Mutating a minibinder against a DUF7660 domain-containing protein

The target is a DUF7660 domain-containing protein from Bacteroidaceae, possibly one domain of a longer chain: MTMDCISKRIEEISSKKAFLAFLDELNSSFLKNSEEWENRTIDEFLNAMQSWIEDYSSSEFNDIDWGKVDYSLLARILYMGKIYE

The starting design is a helical minibinder of 93 residues: SEEIARIAEEIIRRLDKMDPDEIAESFSEEELTYMLRQLKRYMAITKASPDAKSEAAKAKRRAARLAYFFVRMAVLEKLGPERYKEIIREVMQ

Structure prediction before any mutation:
């Protein structure tokens, strides 16, 4: 399974229903496998979201329109809270 | 210290403009693990630095964080989730 599969799933989140399903999956991931999370406290999670936004948006790899917030972008920010350090 | 910074900055330079798929194809498991260790040490040092709030230091930290993340994703792409977990656990020690 490649990073493209995960990214494509997040890009396809375009409804309230899909976003709530994503949140349920993310919460379940913490409850079942929290040792695999880079960020396991609230402050670490929030800092990771902030750091990723800052780092990615200022990089040459930025492909996100930060002037437009939708469910897909929200889901990506939350996912980075889990895995970005 | 200074040696850790020099090594990490060279790694960041080598990875310039490479995405996780390119990194996974270009480097062995051992090389990827080494990069993770060096970048993690560097991030810890720069966070604790007296000049941590300078714009130059902030830019270096941003580059290091992104490189670390890209290498982690490369490990996951190349080796799969189970081997990824093992490597990350060892790097965190």
């Amino acid at each position: 399974m490649t990073m493209d599969c995960i990214s494509k799933r997040i890009e396809e989140i375009s409804s309230k229903k899909a976003f709530l399903a994503f949140l349920d999956e993310l919460n379940s991931s913490f409850l079942k496998n929290s040792e695999e999370w880079e960020n396991r406290t609230i402050d670490e999670f929030l800092n990771a979201m902030q750091s990723w936004i800052e780092d990615y948006s200022s990089s040459e790899f930025n492909d996100i329109d930060w002037g437009k917030v939708d469910y897909s972008l929200l889901a990506r920010i939350l996912y980075m809270g889990k895995i970005y350090e | 210290s200074e040696e850790i910074a020099r090594i990490a900055e060279e790694i960041i330079r080598r990875l310039d403009k490479m995405d996780p798929d390119e990194i996974a194809e270009s480097f062995s498991e051992e090389e990827l693990t080494y990069m993770l260790r060096q970048l993690k040490r560097y991030m810890a040092i720069t966070k604790a630095s007296p000049d941590a709030k300078s714009e130059a230091a902030k830019a270096k930290r941003r580059a290091a964080r992104l490189a670390y993340f890209f290498v982690r994703m490369a490990v996951l792409e190349k080796l799969g989730p189970e081997r990824y977990k093992e490597i990350i656990r060892e790097v965190m020690q």

The site on the target mixes acidic residues, including E36, E38, D55, E60 and E85, with hydrophobic and aromatic ones, including Y56, F61, M80, I83 and Y84. The binder faces it mainly with helix 4, flanked by helices 3 and 5 and a loop. Every structure and outcome described here is computed, and none comes from a measurement. Each step mutates the template, meaning the best design so far, and is compared with it.

Step 1 is R62K+F70R, both in helix 4. Binder R62 rests against target E54 and D55, and binder F70 against target F61. Predicted affinity decreases sharply, and the variant has no reliable placement on the target. Lysine keeps the charge at 62, whereas arginine puts a charge where an aromatic ring meets another. The latter seems the likelier problem, though the pair cannot be separated. The starting design remains the template.

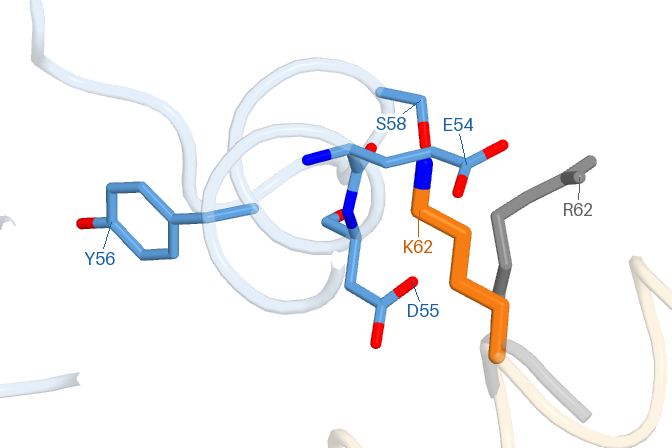
R62K near target E54, D55 and Y56, overlaid on the template's pose, with the old side chain gray, the new one orange and target residues blue. In every panel, a dashed line is a polar contact in that particular model; the discussion ignores those that don't recur across predictions.

Step 2, R62N+I88L, again replaces the binder arginine beside target E54 and D55, along with a helix 5 isoleucine that only grazes target E38. The pair is disfavored by the calculation and is dropped. Its binding geometry is uncertain, but a short, neutral asparagine plausibly suits these acids less well than a long, positive arginine.

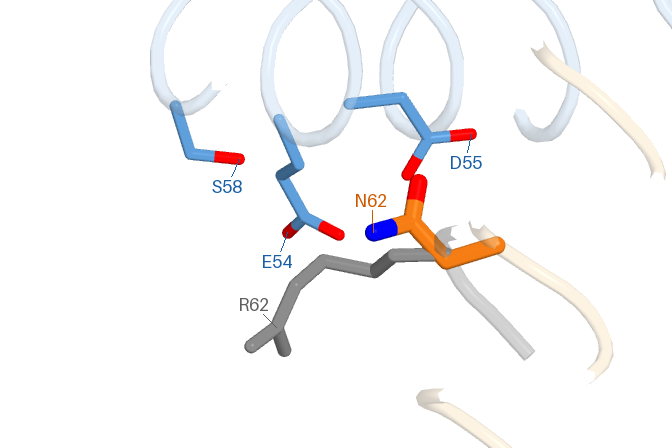
R62N beside target E54, D55 and S58.

Step 3 tries R72M+E77R in helix 4. Binder R72 packs and forms a salt bridge with target E38, and donates a hydrogen bond to the backbone of target I83. Binder E77 lies against target T2. The mutations are predicted to weaken binding greatly, and no convincing complex emerges. Methionine has length but can make neither of arginine's polar interactions, which may explain the loss. The charge reversal at 77 could also contribute.

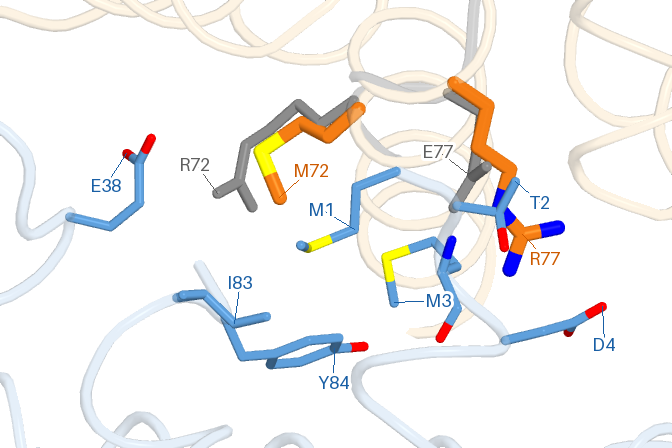
R72M+E77R overlaid on the template's pose, near target T2, E38 and I83.

In step 4, L66I+F70I changes binder L66, which has a backbone hydrogen bond with target Y84, and binder F70, the partner of target F61. This is predicted to destabilize the complex severely, leaving its arrangement unresolved. Hydrophobicity is preserved, so shape may be at fault: isoleucine branches close to the backbone and offers no flat ring.

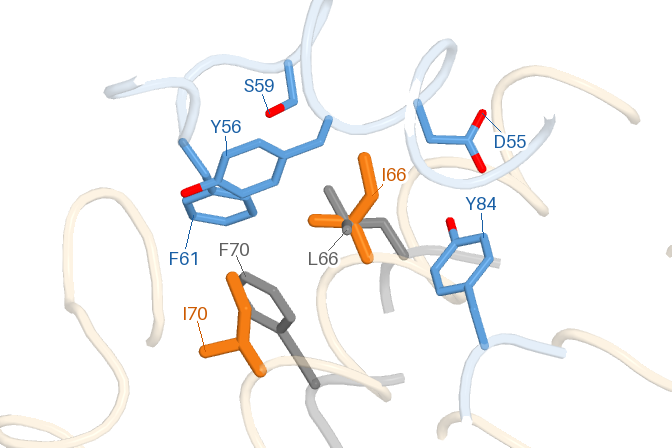
L66I+F70I with target D55, Y56, F61 and Y84.

Step 5 is R62E+F69L. Binder R62 neighbors target E54 and D55, while binder F69 in helix 4 sits against target M80, I83 and Y84. A large drop in affinity is predicted, with no dependable docked structure. Glutamate would likely be repelled by the target's acids, and leucine would cover less of the hydrophobic patch. Either could be enough.

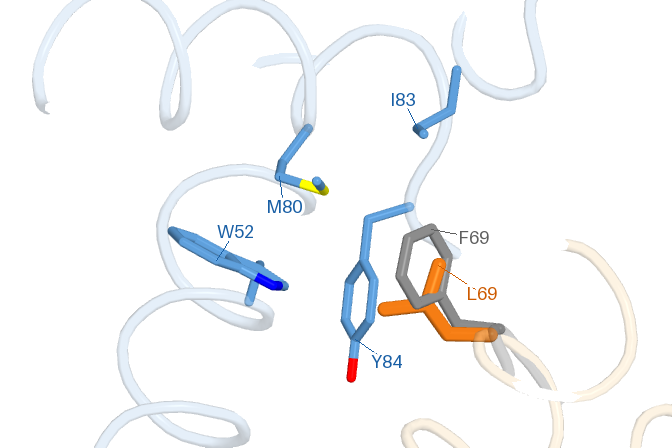
F69L overlaid on the template's pose, among target W52, M80, I83 and Y84.

Step 6, K40M+R72H, alters the binder's salt bridges from K40 in helix 3 to target E85 and from R72 to target E38. The calculation strongly disfavors it and cannot settle how the variant binds. Methionine is neutral and histidine mostly so, which probably leaves both glutamates short of a partner.

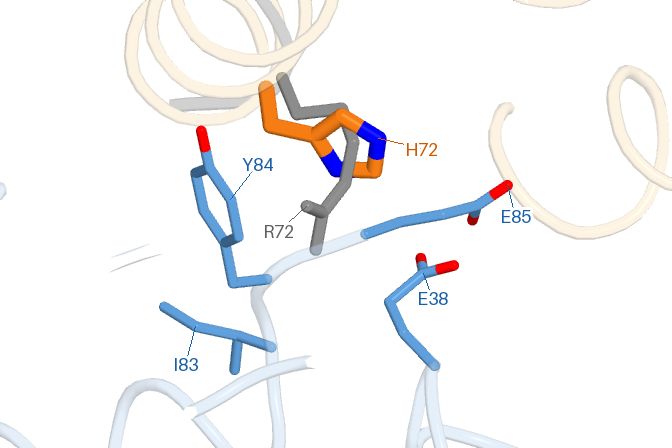
R72H overlaid on the template's pose, near target E38, I83 and E85.

Step 7 makes Y84H+I88G in the binder's helix 5, where both residues just brush target E38. Predicted affinity is essentially unchanged, so the template stays. H84 keeps the faint contact and G88 has no lasting one. Binder R72 gains a salt bridge to target E85 while losing its packing against E38 and its hydrogen bond to I83. The mutated side chains appear to be peripheral in this template.

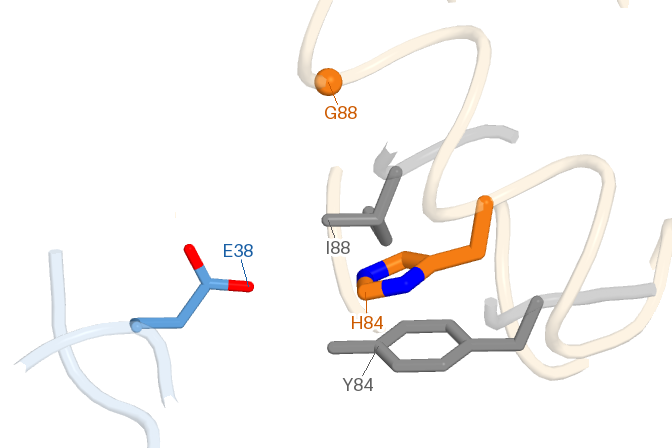
Y84H+I88G beside target E38.

Step 8, F69Y+F70S, changes the binder's adjacent phenylalanines, the first lying on target M80, I83 and Y84 and the second on target F61. It is expected to reduce affinity substantially, and the model gives no trustworthy interface. Tyrosine adds a hydroxyl in largely nonpolar surroundings and serine removes a ring altogether, so hydrophobic packing probably suffers.

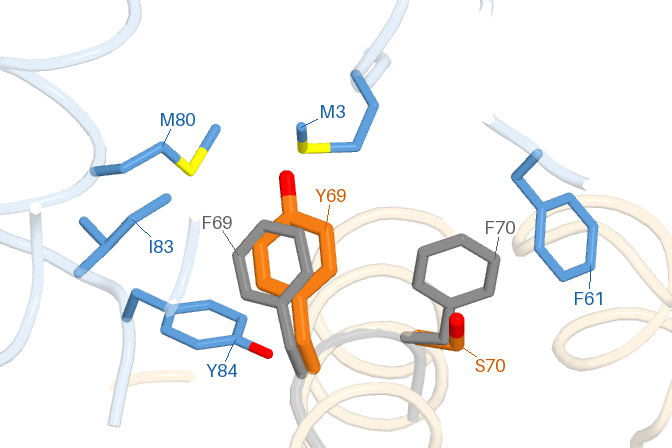
F69Y+F70S overlaid on the template's pose, with target F61, M80, I83 and Y84.

Step 9 combines R62E+R72L, replacing the binder arginines that meet target E54 and D55 at one spot and E38 and I83 at another. Binding is predicted to weaken markedly, with the binder's position left in doubt. Removing two positive charges and adding a negative one is likely a poor match for so acidic a surface.

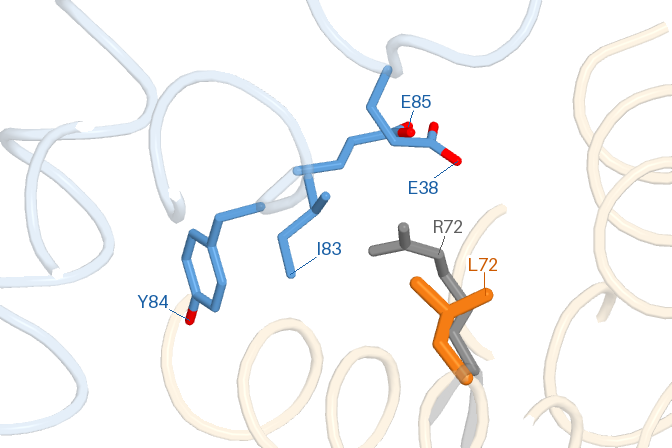
R72L overlaid on the template's pose, near target E38, I83 and E85.

Step 10 is R65V+F70Y. Binder R65, in helix 4, forms a salt bridge with target D55 and leans on S51 and Y84, while binder F70 contacts target F61. Predicted affinity falls steeply and no clear binding mode is found. Valine cannot pair with D55, which offers a likely reason. Whether the extra hydroxyl at 70 also hurts is unknown.

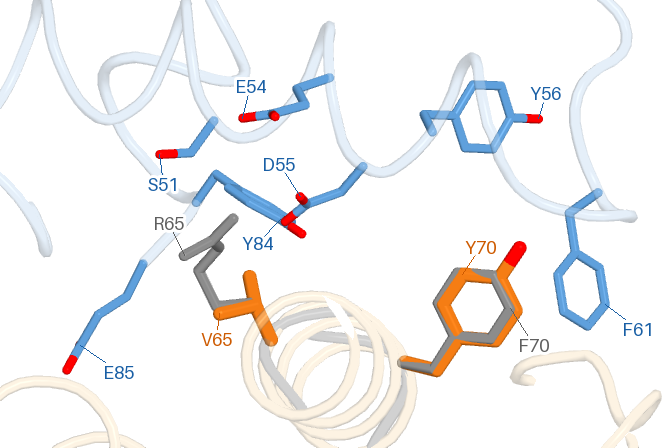
R65V+F70Y overlaid on the template's pose, with target S51, D55, F61 and Y84.

Step 11 tries M18K+K85Q. Binder M18, in a loop, lightly touches target F61, and binder K85 in helix 5 makes a salt bridge with target E36. The calculation rates the variant about level with the template, which is retained. K18 still skims F61, and Q85 only grazes target T2 and E36. The binder shifts, bringing its D19, K40 and M43 to target F61, E38 and E85 respectively, while its Y68 and R72 lose packing contacts. These exchanges may offset the lost bridge.

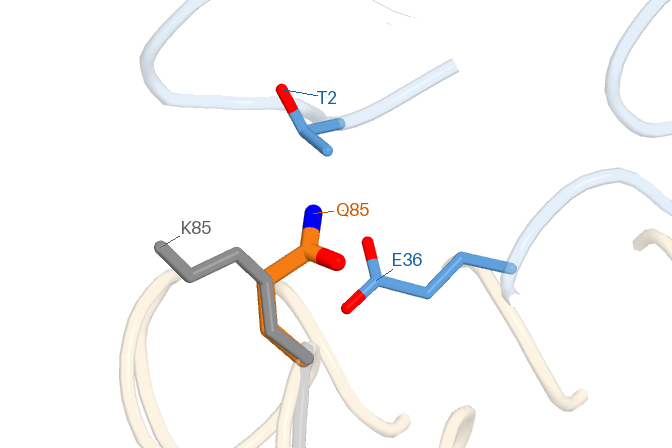
K85Q near target T2 and E36, with the old binder overlaid on the new pose.

In step 12, L76D+M92G changes binder L76 in helix 4, marginally in contact with target M3, and binder M92 in helix 5, marginally in contact with target E85. Little change in affinity is predicted, and neither mutation is kept. D76 still brushes M3, while G92 makes no steady contact. As the binder moves, its D19 reaches target F61 and its Y84 hydrogen-bonds to target E38, but its F69 loses packing with target I83 and its R72 with E38. The original side chains probably contribute little here.

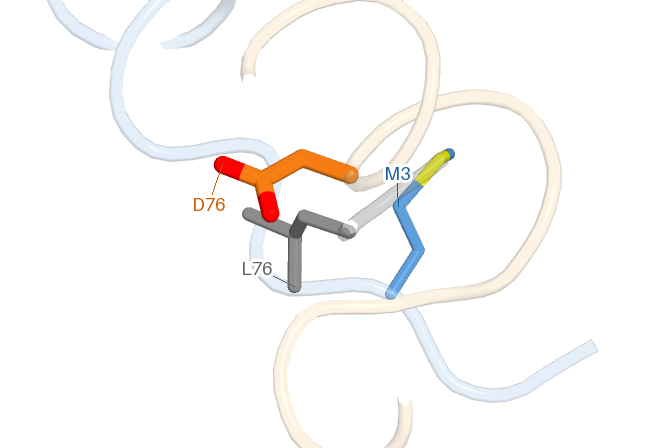
L76D beside target M3.

Step 13, R65N+R72F, replaces the binder arginines that bridge to target D55 and E38. The pair is heavily disfavored by the calculation, and the complex is poorly defined. Asparagine can form hydrogen bonds and phenylalanine can pack, but neither supplies the positive charge these acids seem to need.

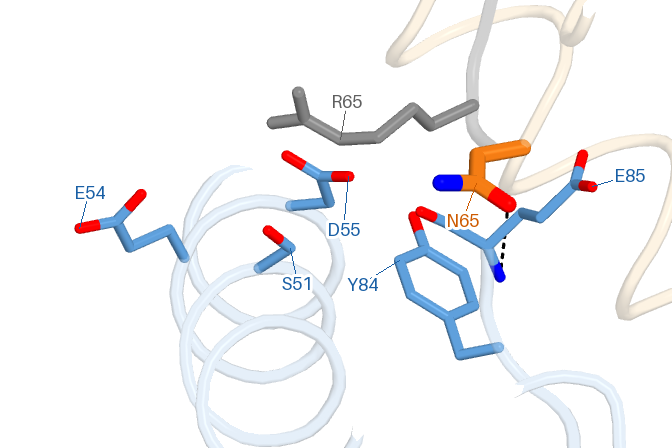
R65N among target S51, D55, Y84 and E85.

Step 14 is Y68R+R72F. Binder Y68 in helix 4 lies against target E85, and binder R72 engages target E38 and I83. The change is predicted to destabilize the complex greatly, and no firm placement results. The binder's net charge is the same as before, which suggests that the location of a charge matters, although losing the tyrosine ring may also be costly.

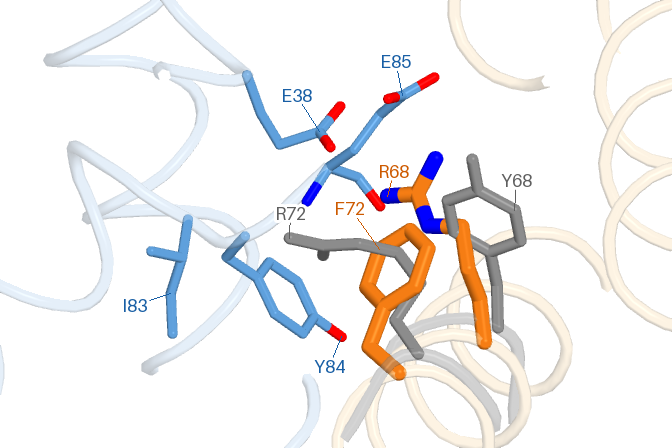
Y68R+R72F overlaid on the template's pose, with target E38, I83 and E85.

Step 15 pairs F70L+Y84M, at the binder's contact with target F61 and its faint contact with target E38. Predicted affinity decreases, the structure is again uncertain, and the template stands. Since binder position 84 accepts histidine in step 7, suspicion falls on F70L. Leucine may only partly replace the aromatic ring.

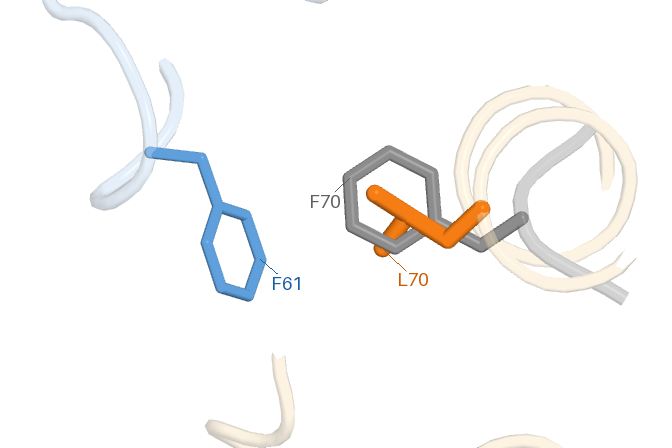
F70L facing target F61.

Step 16 introduces R65K+M92L. Binder R65 bridges to target D55 and contacts S51 and Y84, while binder M92 is at the fringe of target E85. The pair is predicted to strengthen binding and becomes the template. K65 keeps the D55 bridge and lies along target Y84 and E85, and L92 settles against target E36 and E38. The binder shifts, so that its K40 bridges to target E38, its M43 meets target E85 and its L66 meets target D55. Binder R72 loses its E38 packing and I83 hydrogen bond, and binder M73 leaves target M3. Unlike valine or asparagine, lysine preserves the charge at 65, and it may allow a better fit, though L92 could equally be responsible.

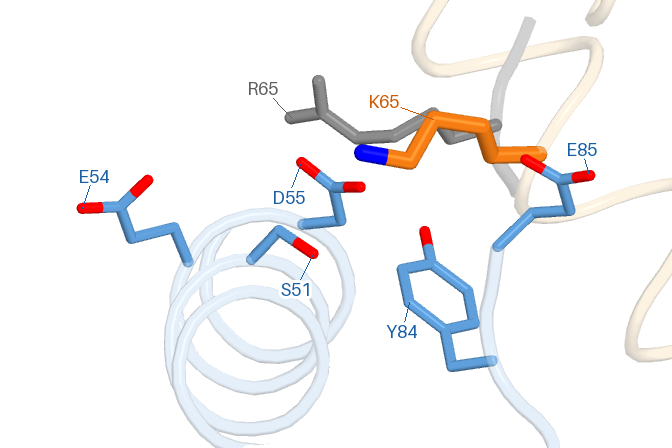
R65K among target S51, D55, Y84 and E85.

Step 17 applies R62H+R72M to the new template, where binder R62 rests on target D55 and binder R72 bridges to target E38 and touches I83. It is expected to reduce affinity sharply, yields no credible docking, and is discarded. The shifted interface apparently still depends on one or both of these long, basic side chains.

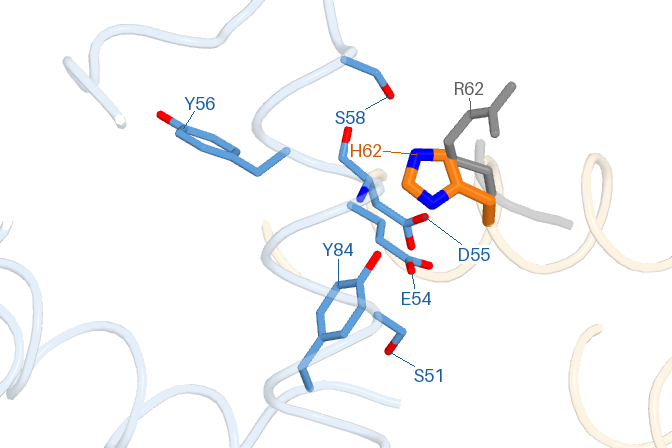
R62H overlaid on the template's pose, near target E54, D55 and Y56.

Step 18 makes M35A+M43I in helix 3. Binder M35 has no persistent contact with the target, and binder M43 lies against target E85. Predicted affinity increases, and both mutations are carried forward. A35 remains off the interface and I43 still meets E85, so the contacts do not explain the gain. A subtle change in how helix 3 sits is one possibility.

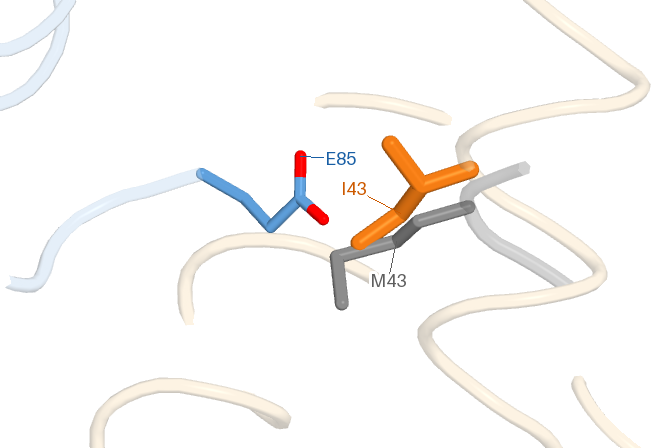
M43I against target E85.

Step 19 is Q38L+R72K. Binder Q38, in helix 3, makes no regular target contact, while binder R72 bridges to target E38 and touches I83. The variant is favored by the calculation and becomes the template. L38 stays clear of the target. K72 keeps the salt bridge and restores the hydrogen bond to the I83 backbone. Lysine is the only replacement tried at 72 that keeps a full positive charge, which probably explains why it is accepted, although the gain itself could come from either mutation.

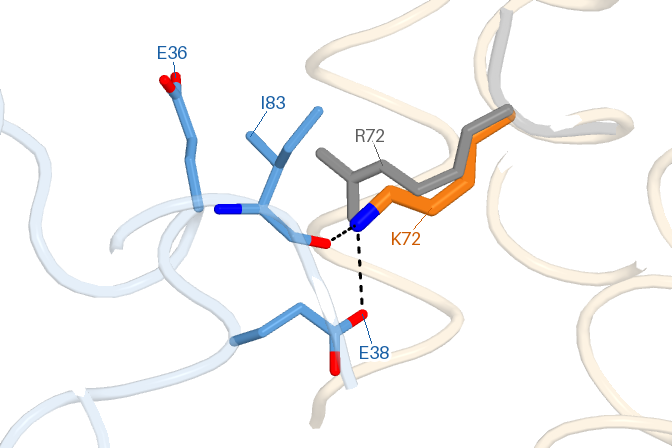
R72K with target E36, E38 and I83.

This last template is the best design overall. It carries M35A+Q38L+M43I+R65K+R72K+M92L, has a confidently modelled interface, and is predicted to bind far more strongly than the starting design: SEEIARIAEEIIRRLDKMDPDEIAESFSEEELTYALRLLKRYIAITKASPDAKSEAAKAKRRAAKLAYFFVKMAVLEKLGPERYKEIIREVLQ

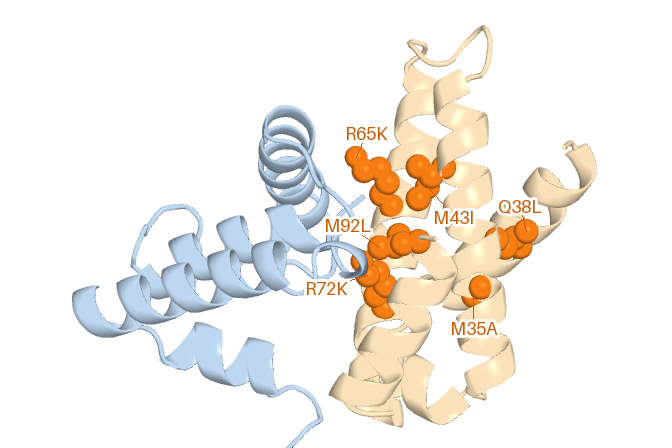
The whole final complex, with the target pale blue, the binder pale orange and the side chains that differ from the start as orange spheres.

For this target, the predictions favor an aromatic core on the binder's helix 4, surrounded by long, positive side chains. In the final model, binder F69 covers target Y56, M80, I83 and Y84, and binder F70 meets target Y56 and F61. Binder R62 and K65 pair with target D55, and binder K72 with target E38. Further salt bridges run from binder K40 to target E38 and E85, K47 to E85, R89 to E35 and E36, and K17 to E60. Around these, binder Y68 packs against target E38 and E85, I43 against E85, L66 against D55, and I88 and L92 against E36.

The calculations therefore favor keeping phenylalanine at binder positions 69 and 70, arginine at 62, and a positive charge at 65 and 72, where the best design uses lysine. They argue against neutral or acidic replacements at these basic positions, and against smaller or more polar substitutes for the phenylalanines. Binder positions 18, 76, 84, 85 and 88 look more tolerant, at least in the starting design. Because every mutation is tested in a pair, these preferences are inferred from the pattern across steps.